The target was a protein of the low molecular weight phosphatase family. Its binding site was a largely hydrophobic patch of loops and helical segments, with a few acidic side chains among them.

Target sequence: MKKKINVLFVCIANSCRSQMAEALFNELASNYAVDATAASAGTVPADDVNPSALKVLKELNIDHHSDPKILSDEMMSEADVIISMGCMASDFCPVTFIPKTQDWRINDPVSHPIEKFREVRDVIKEKVDILLQELSKSEK

Starting sequence of the 70-residue minibinder: NKTRLERLAERKYREFRRVAERILPPELFRRALKLFLAGAEKAVRKGNEKRLREVVDLHMAMVAYYAAAQ

Predicted starting complex, target first:
Amino acid sequence: MKKKINVLFVCIANSCRSQMAEALFNELASNYAVDATAASAGTVPADDVNPSALKVLKELNIDHHSDPKILSDEMMSEADVIISMGCMASDFCPVTFIPKTQDWRINDPVSHPIEKFREVRDVIKEKVDILLQELSKSEK
Amino acid sequence: NKTRLERLAERKYREFRRVAERILPPELFRRALKLFLAGAEKAVRKGNEKRLREVVDLHMAMVAYYAAAQ
Repeated sequence: MKKKINVLFVCIANSCRSQMAEALFNELASNYAVDATAASAGTVPADDVNPSALKVLKELNIDHHSDPKILSDEMMSEADVIISMGCMASDFCPVTFIPKTQDWRINDPVSHPIEKFREVRDVIKEKVDILLQELSKSEK
Repeated sequence: NKTRLERLAERKYREFRRVAERILPPELFRRALKLFLAGAEKAVRKGNEKRLREVVDLHMAMVAYYAAAQ
């Protein structure tokens, strides 16, 4: 029986970086020989997904339909891989306490022009491609 | 005067602070407490008891994960 790989992307607000990572992962996963899916969550979730995050995803023809949600024990226990978007010097986020967590250290584009959102989206896409390559090798 | 939800949040804050201070190194404790307060205060402002309890459970779980990893 094929085992589905569950990836969990986490940030504080779950309104931008982790939402973009979830969307990009799920869009790109079909390009790889792996059965994997992603979800995202936040430790202090926002009310809504950032509109600029949705806009830059739509520029890649990705219609993302997820709401910010609080991180749960169930999510953490079900995840095979947990990715933190980053605890920057000015932000504190104890998500790095979570076992099996990798820290991607992605800049937060919130409060910046749309060009920053595109830059962050593209950095996340590169890291997602690398992650999917690695996950497909582990499925041998 | 404090509301019922504010009183609940204060009790949960004292409980979390006591546990986290004992387990976490000082720098991590300070950071964890700040994040707990951000989530708890938001839930109280919205009058959302369910969310307050979810915040408490999550942040306590993160402290427990740290302890187990040591």

All structures and outcomes here were computed, and none was measured experimentally.

The binder met the site with its second and third helices. From helix 2, Arg31, Ala32 and Leu35 gathered around target Phe92, while Lys42 and Lys46 formed salt bridges with target Asp47. From helix 3, Arg51, Glu54 and Leu58 lay against target Ile70, and Met62, Tyr65 and Tyr66 covered the target's Met76, Pro94, Phe97, Ile98 and Pro99. Each mutant was built on, and compared with, the best design so far, the incumbent.

Tyr65→Arg, on helix 3, was predicted to enhance affinity greatly. The tyrosine had rested on target Met76, Ile98 and Pro99. Arginine kept the methionine and isoleucine contacts and added a salt bridge to target Asp73 and a hydrogen bond to its backbone. Its long aliphatic stem and charged tip probably suited this boundary between greasy and acidic surface. Binder Ala61, Met62 and Ala69 also picked up target Asp73, Phe97 and Pro99, respectively. This mutant became the incumbent.

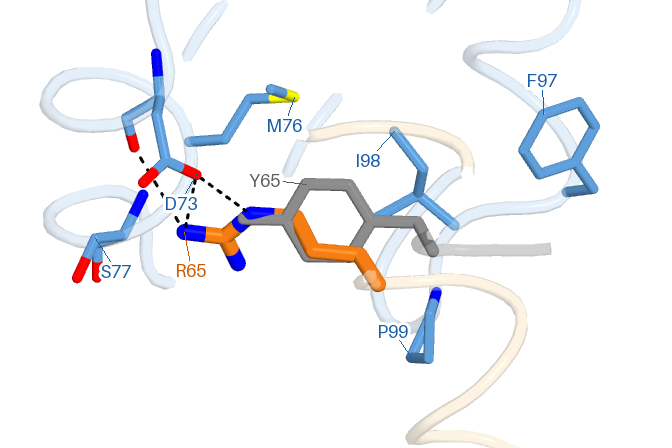
Tyr65→Arg, with the old side chain gray, the new one orange, and target residues including Asp73, Met76 and Ile98 blue. Here and below, any dashes link polar atoms that lie close in one sampled model; a bond that most other predictions lack is treated as absent in the text.

For Leu28→Met + Ala38→Trp + Arg65→Tyr, the prediction was reduced affinity. On helix 2, Met28 kept target Phe97 and added Phe92, while Trp38 reached target Ile12 and Val44, where alanine had only grazed the valine. Tyr65, however, gave up the polar bonds to target Asp73. That loss may have outweighed the added hydrophobic contact, though the mutations were not separated here.

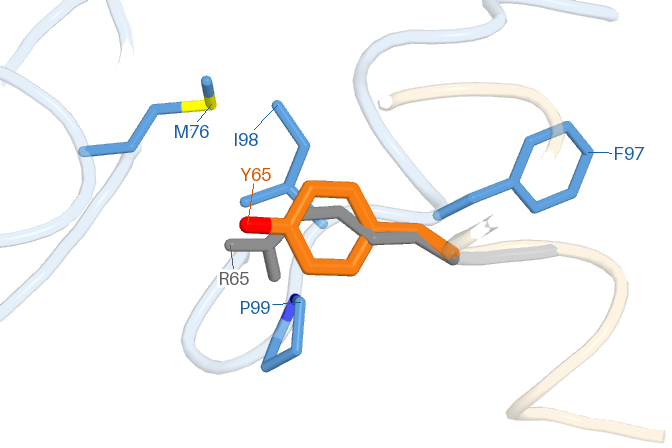
Arg65→Tyr beside target Met76, Phe97, Ile98 and Pro99, with the old binder superposed on the new pose.

Lys42→Ile, on helix 2, would probably compromise binding severely, according to the model. The lysine had donated a hydrogen bond to the backbone of target Pro45, which an isoleucine side chain cannot do, and the replacement merely brushed target Val44. The pose shifted as well: binder Leu28 and Met62 gained target Phe92, but Met62 left target Met76, Phe97 and Ile98.

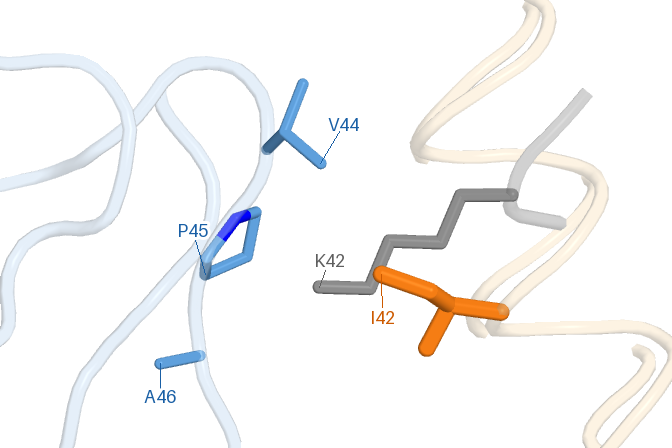
Lys42→Ile beside target Val44, Pro45 and Ala46.

The Lys42→Phe mutant was modelled as engaging the target far less strongly than the incumbent did. The ring only skimmed target Val44 and Pro45, the hydrogen bond was again gone, and helix 3 lost contacts with target Ile70, Phe97 and Pro99. This loop of the target seemed to need a polar donor more than hydrophobic bulk.

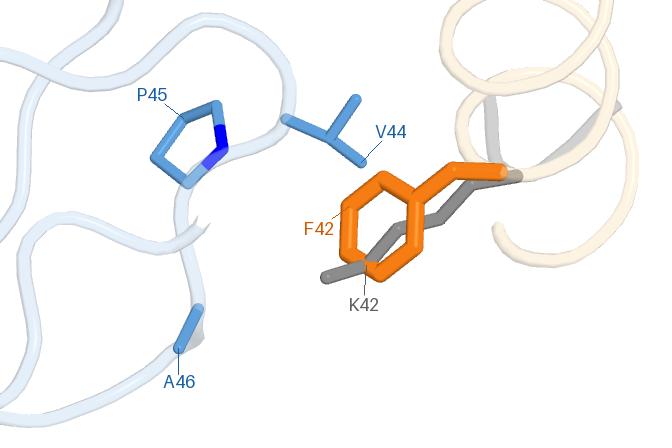
Lys42→Phe with the target loop of Val44, Pro45 and Ala46.

With Phe29→Leu applied, predicted binding was enhanced. Neither side chain at this helix 2 position made a consistent contact with the target, and binder Met62 actually lost target Phe97 and Ile98, so the contacts did not explain the gain. An adjustment in the binder's own packing was one possibility. Leu29 was carried forward with Arg65.

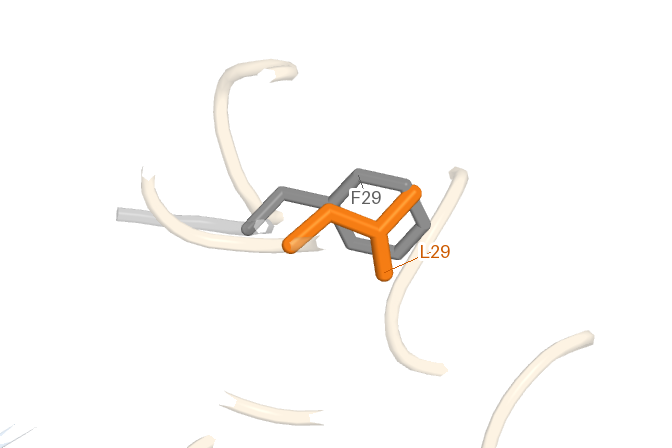
Phe29→Leu, with no target residue near enough to be drawn.

The computed effect of Arg51→Trp, on helix 3, was a large drop in binding. Tryptophan kept the arginine's contact with target Ile70 and added Pro45. Further contacts appeared elsewhere, including a hydrogen bond from binder Arg31 to the backbone of target Ser90. None of this accounted for the drop, although losing a positive charge near an acidic site may have mattered.

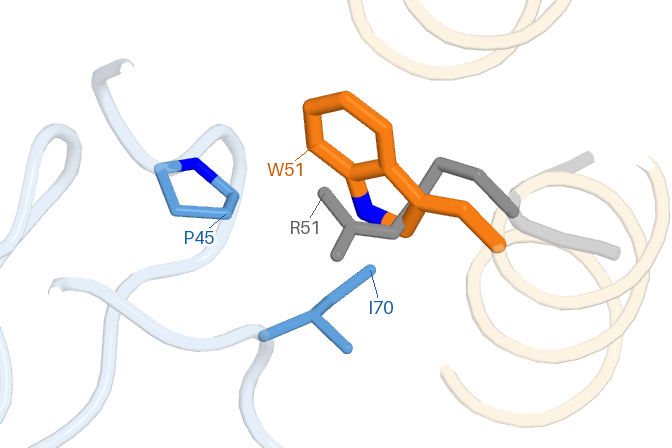
Arg51→Trp beside target Pro45 and Ile70.

Arg31→Lys, on helix 2, was predicted to roughly preserve affinity. Arginine had touched target Asp91 and Phe92, whereas the shorter lysine kept only Phe92. The guanidinium group and the aspartate contact therefore looked dispensable, but the mutation was not adopted.

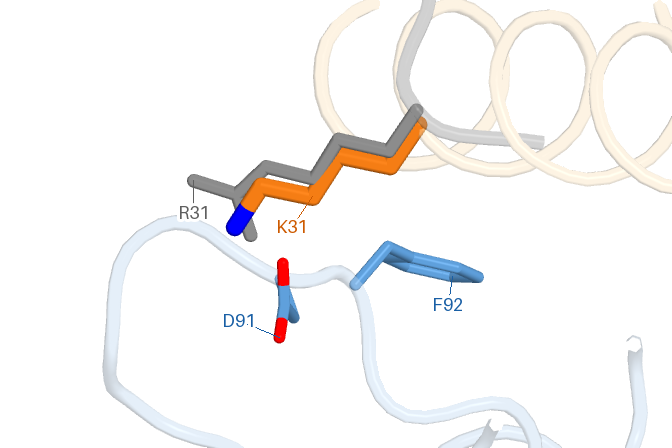
Arg31→Lys beside target Asp91 and Phe92.

For Leu58→Thr, the prediction was sharply reduced affinity. From the middle of helix 3, the leucine had nestled against target Thr43 and Leu71. With threonine the binder could not be placed reliably, so there were no new contacts to interpret. A shorter, more polar, β-branched residue plausibly filled the space poorly and was less comfortable in a helix.

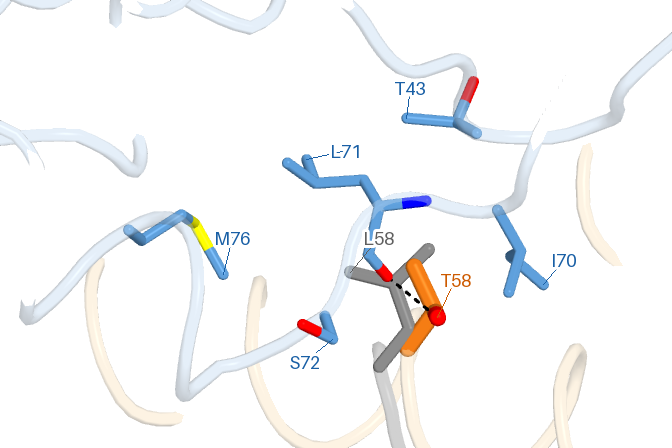
Leu58→Thr among target Thr43, Ile70, Leu71 and Met76.

Leu58→Phe would also be expected to compromise binding badly. It gave no dependable bound arrangement, even though the side chain remained hydrophobic. Greasiness alone was apparently insufficient, and the space by target Thr43 and Leu71 may have been unable to take a rigid aromatic ring.

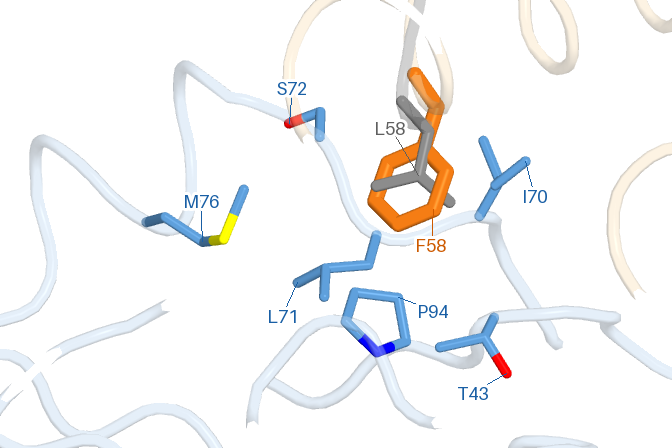
Leu58→Phe among target Thr43, Leu71, Met76 and Pro94.

The Leu58→Asp mutant engaged the target far more weakly in the model than the incumbent did, and its placement was again uncertain. Burying a carboxylate where leucine had met target Thr43 and Leu71 would carry a desolvation cost. Together, these substitutions suggested that both the shape and the nonpolar character of leucine mattered.

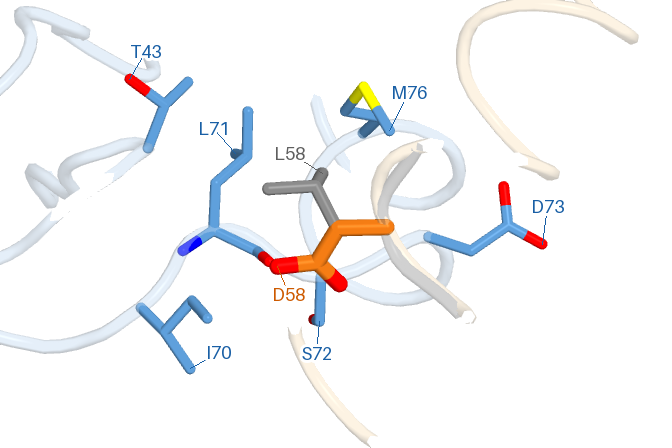
Leu58→Asp superposed on the earlier pose, near target Thr43, Leu71 and Asp73.

With Leu28→Asn + Val55→Met + Ala69→Val applied, predicted binding was greatly reduced. Binder residue 28 traded target Phe97 for Asp91. On helix 3, Met55 stayed as marginal to target Ile70 as valine had been, and Val69 left target Pro99 for a glancing touch on Phe97. Other contacts with target Ile70, Phe92 and Pro94 also disappeared. Hydrophobic packing seemed to have loosened broadly, but no single mutation could be blamed.

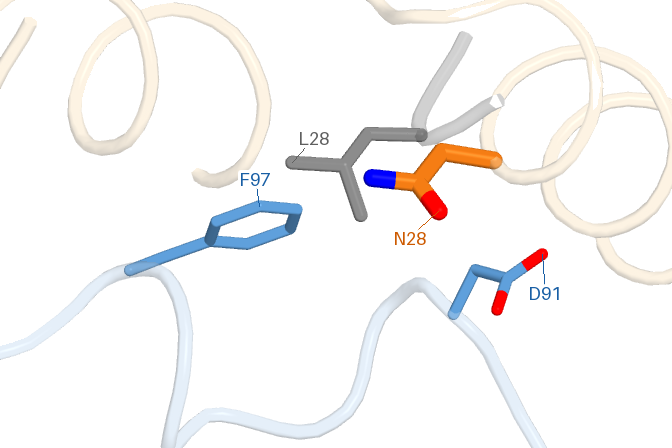
Leu28→Asn beside target Asp91 and Phe97.

The computed effect of Arg65→Thr + Tyr66→Met + Ala69→Glu was a large loss of binding, with no trustworthy pose. The original residues had tied the end of helix 3 to target Asp73, Met76, Phe97, Ile98 and Pro99. Threonine could not replace the salt bridge, methionine lacked the aromatic ring, and glutamate put a charge where alanine had met proline. Any of these could have contributed.

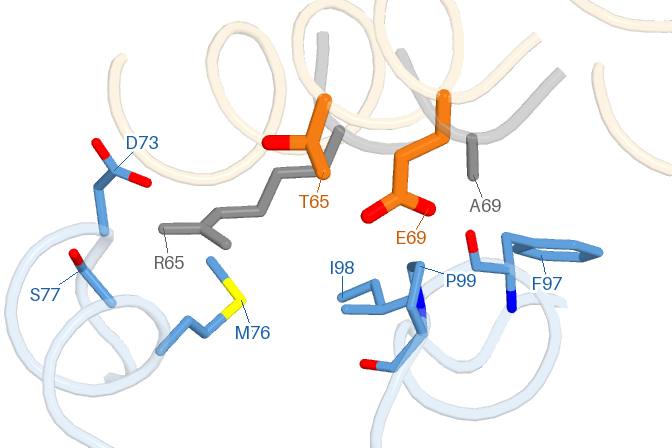
Arg65→Thr + Ala69→Glu superposed on the earlier pose, near target Asp73, Met76, Phe97 and Pro99.

Arg51→Met was predicted to lower affinity. Arginine had leaned on target Ile70, while methionine found no lasting partner. Because tryptophan had kept that contact and still fared poorly, the charge or polarity of arginine was a likelier common explanation than packing alone.

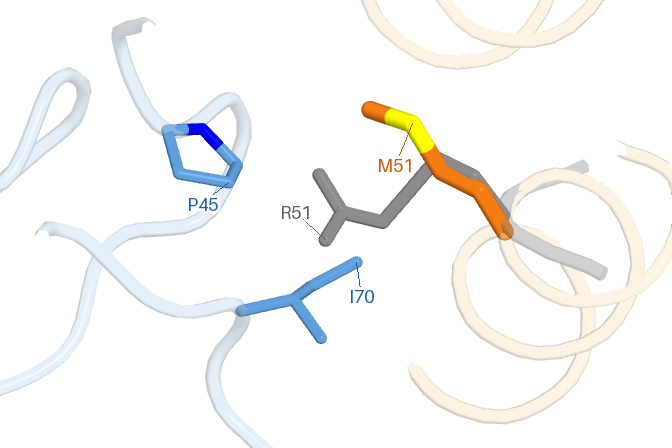
Arg51→Met near target Pro45 and Ile70.

For Lys42→Ser + Arg51→Glu + Met62→Val, the prediction was much lower affinity. Ser42 lost the hydrogen bond to target Pro45, and Glu51 came away from target Ile70. On helix 3, Val62 retained target Met76 and Pro94 and added Phe97, while elsewhere binder Lys34 gained a salt bridge to target Asp91. The result agreed with the sensitivity already seen at binder positions 42 and 51, but left the valine's own effect unknown.

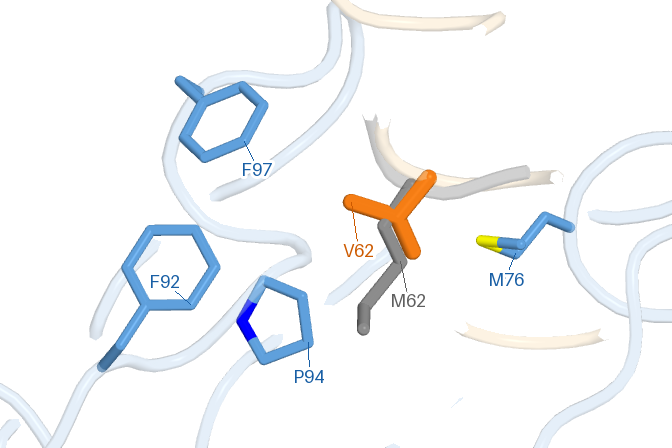
Met62→Val among target Met76, Phe92, Pro94 and Phe97.

Arg30→Trp would be expected to leave binding essentially untouched. Neither residue at this helix 2 position engaged the target consistently, which probably explained why so drastic a change in chemistry was tolerated. The incumbent was retained.

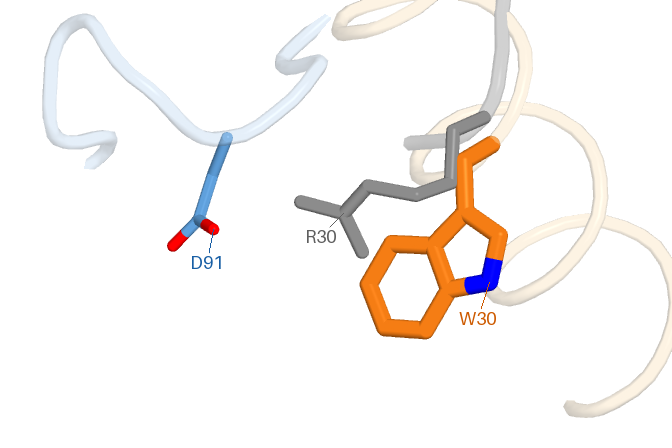
Arg30→Trp with target Asp91.

The Arg65→Tyr mutant, this time without accompanying mutations, was modelled as binding far less strongly than the incumbent. Tyrosine still lay against target Met76 and Ile98 and even hydrogen-bonded to Asp73, but the salt bridge and the bond to that residue's backbone were lost. A neutral hydroxyl was apparently a poor substitute for the guanidinium group.

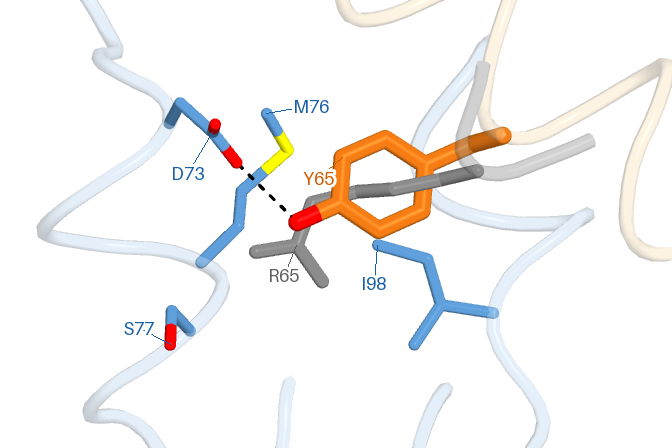
Arg65→Tyr beside target Asp73, Met76, Ser77 and Ile98.

With Leu28→Ala + Leu58→Lys + Met62→Ala applied, predicted binding fell steeply, and no reliable complex emerged. The alanines cut back side chains that had covered target Phe97, Met76 and Pro94, and lysine brought a charge to the position facing target Thr43 and Leu71. The earlier mutants suggested that losing binder Leu58 could have sufficed, though the contributions could not be separated.

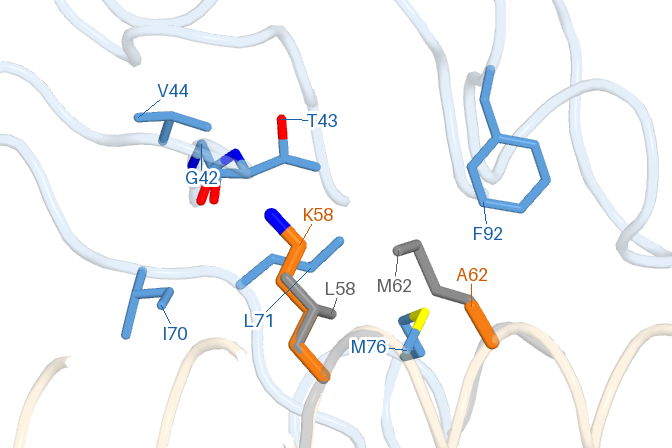
Leu58→Lys + Met62→Ala superposed on the earlier pose, near target Thr43, Leu71, Met76 and Phe92.

The computed effect of Arg31→Glu + Ala32→Ser + Lys34→Arg, all on helix 2, was improved binding. Glu31 kept target Phe92 and exchanged Asp91 for Pro94. Ser32 gave up the alanine's contact with target Phe92 and just reached Pro94, while Arg34 grazed target Ile12 where lysine had had no regular partner. Binder Glu27, Leu28 and Leu35 gained target Phe92, Pro94 and Ile12, respectively, although Leu35 lost target Thr43. The helix may have settled more snugly, but the credit belonged to the mutations as a set, and all were kept.

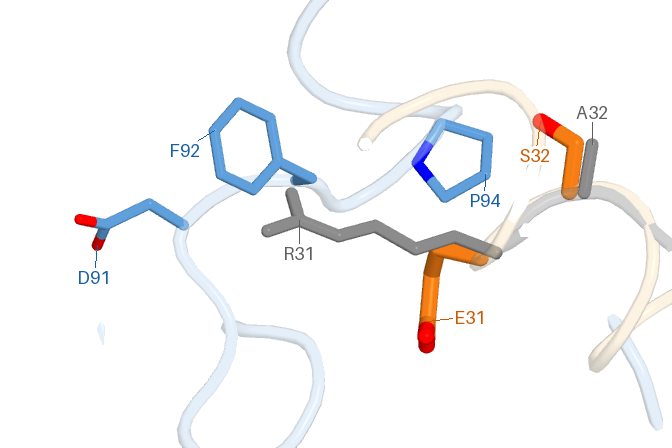
Arg31→Glu + Ala32→Ser beside target Asp91, Phe92 and Pro94.

That mutant was the best design overall, carrying Phe29→Leu + Arg31→Glu + Ala32→Ser + Lys34→Arg + Tyr65→Arg. It was predicted to bind far better than the starting design, and its interface was modelled with confidence.

Final sequence: NKTRLERLAERKYREFRRVAERILPPELLRESLRLFLAGAEKAVRKGNEKRLREVVDLHMAMVARYAAAQ

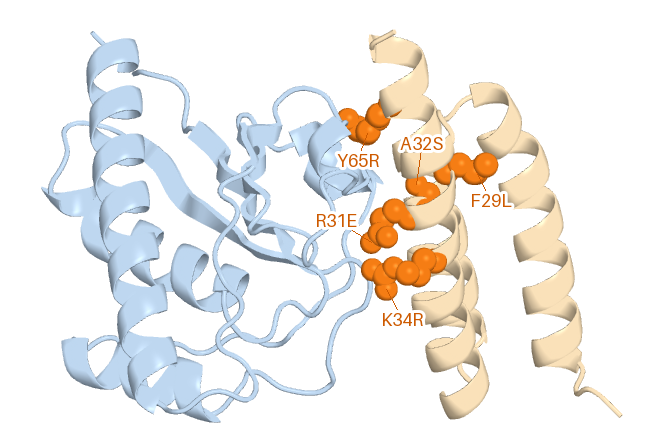
The final complex, with the target pale blue, the binder pale orange, and side chains that differ from the start as orange spheres.

For this target, the predictions favored a hydrophobic binding face flanked by well-placed positive charges. The clearest preferences in the binder were arginine at 65, lying across target Met76 and Ile98 and pairing with Asp73; leucine at 58, fitted against target Thr43 and Leu71; and lysine at 42, bonding to the backbone of target Pro45 and, in the final model, joining binder Lys46 at target Asp47. Arginine was also preferred at binder position 51, beside target Ile70. Binder Leu28, Leu35, Met62, Tyr66 and Ala69 supplied further nonpolar contact, though none was tested alone. Leu29 and the combination of Glu31, Ser32 and Arg34 were favored for less certain reasons, while position 30 tolerated a large change.

The predictions argued against hydrophobic replacements at binder positions 42 and 51, polar, charged or aromatic residues at 58, and a neutral residue at 65. Extra contacts alone were a poor guide, since several mutants that gained them were still predicted to bind more weakly.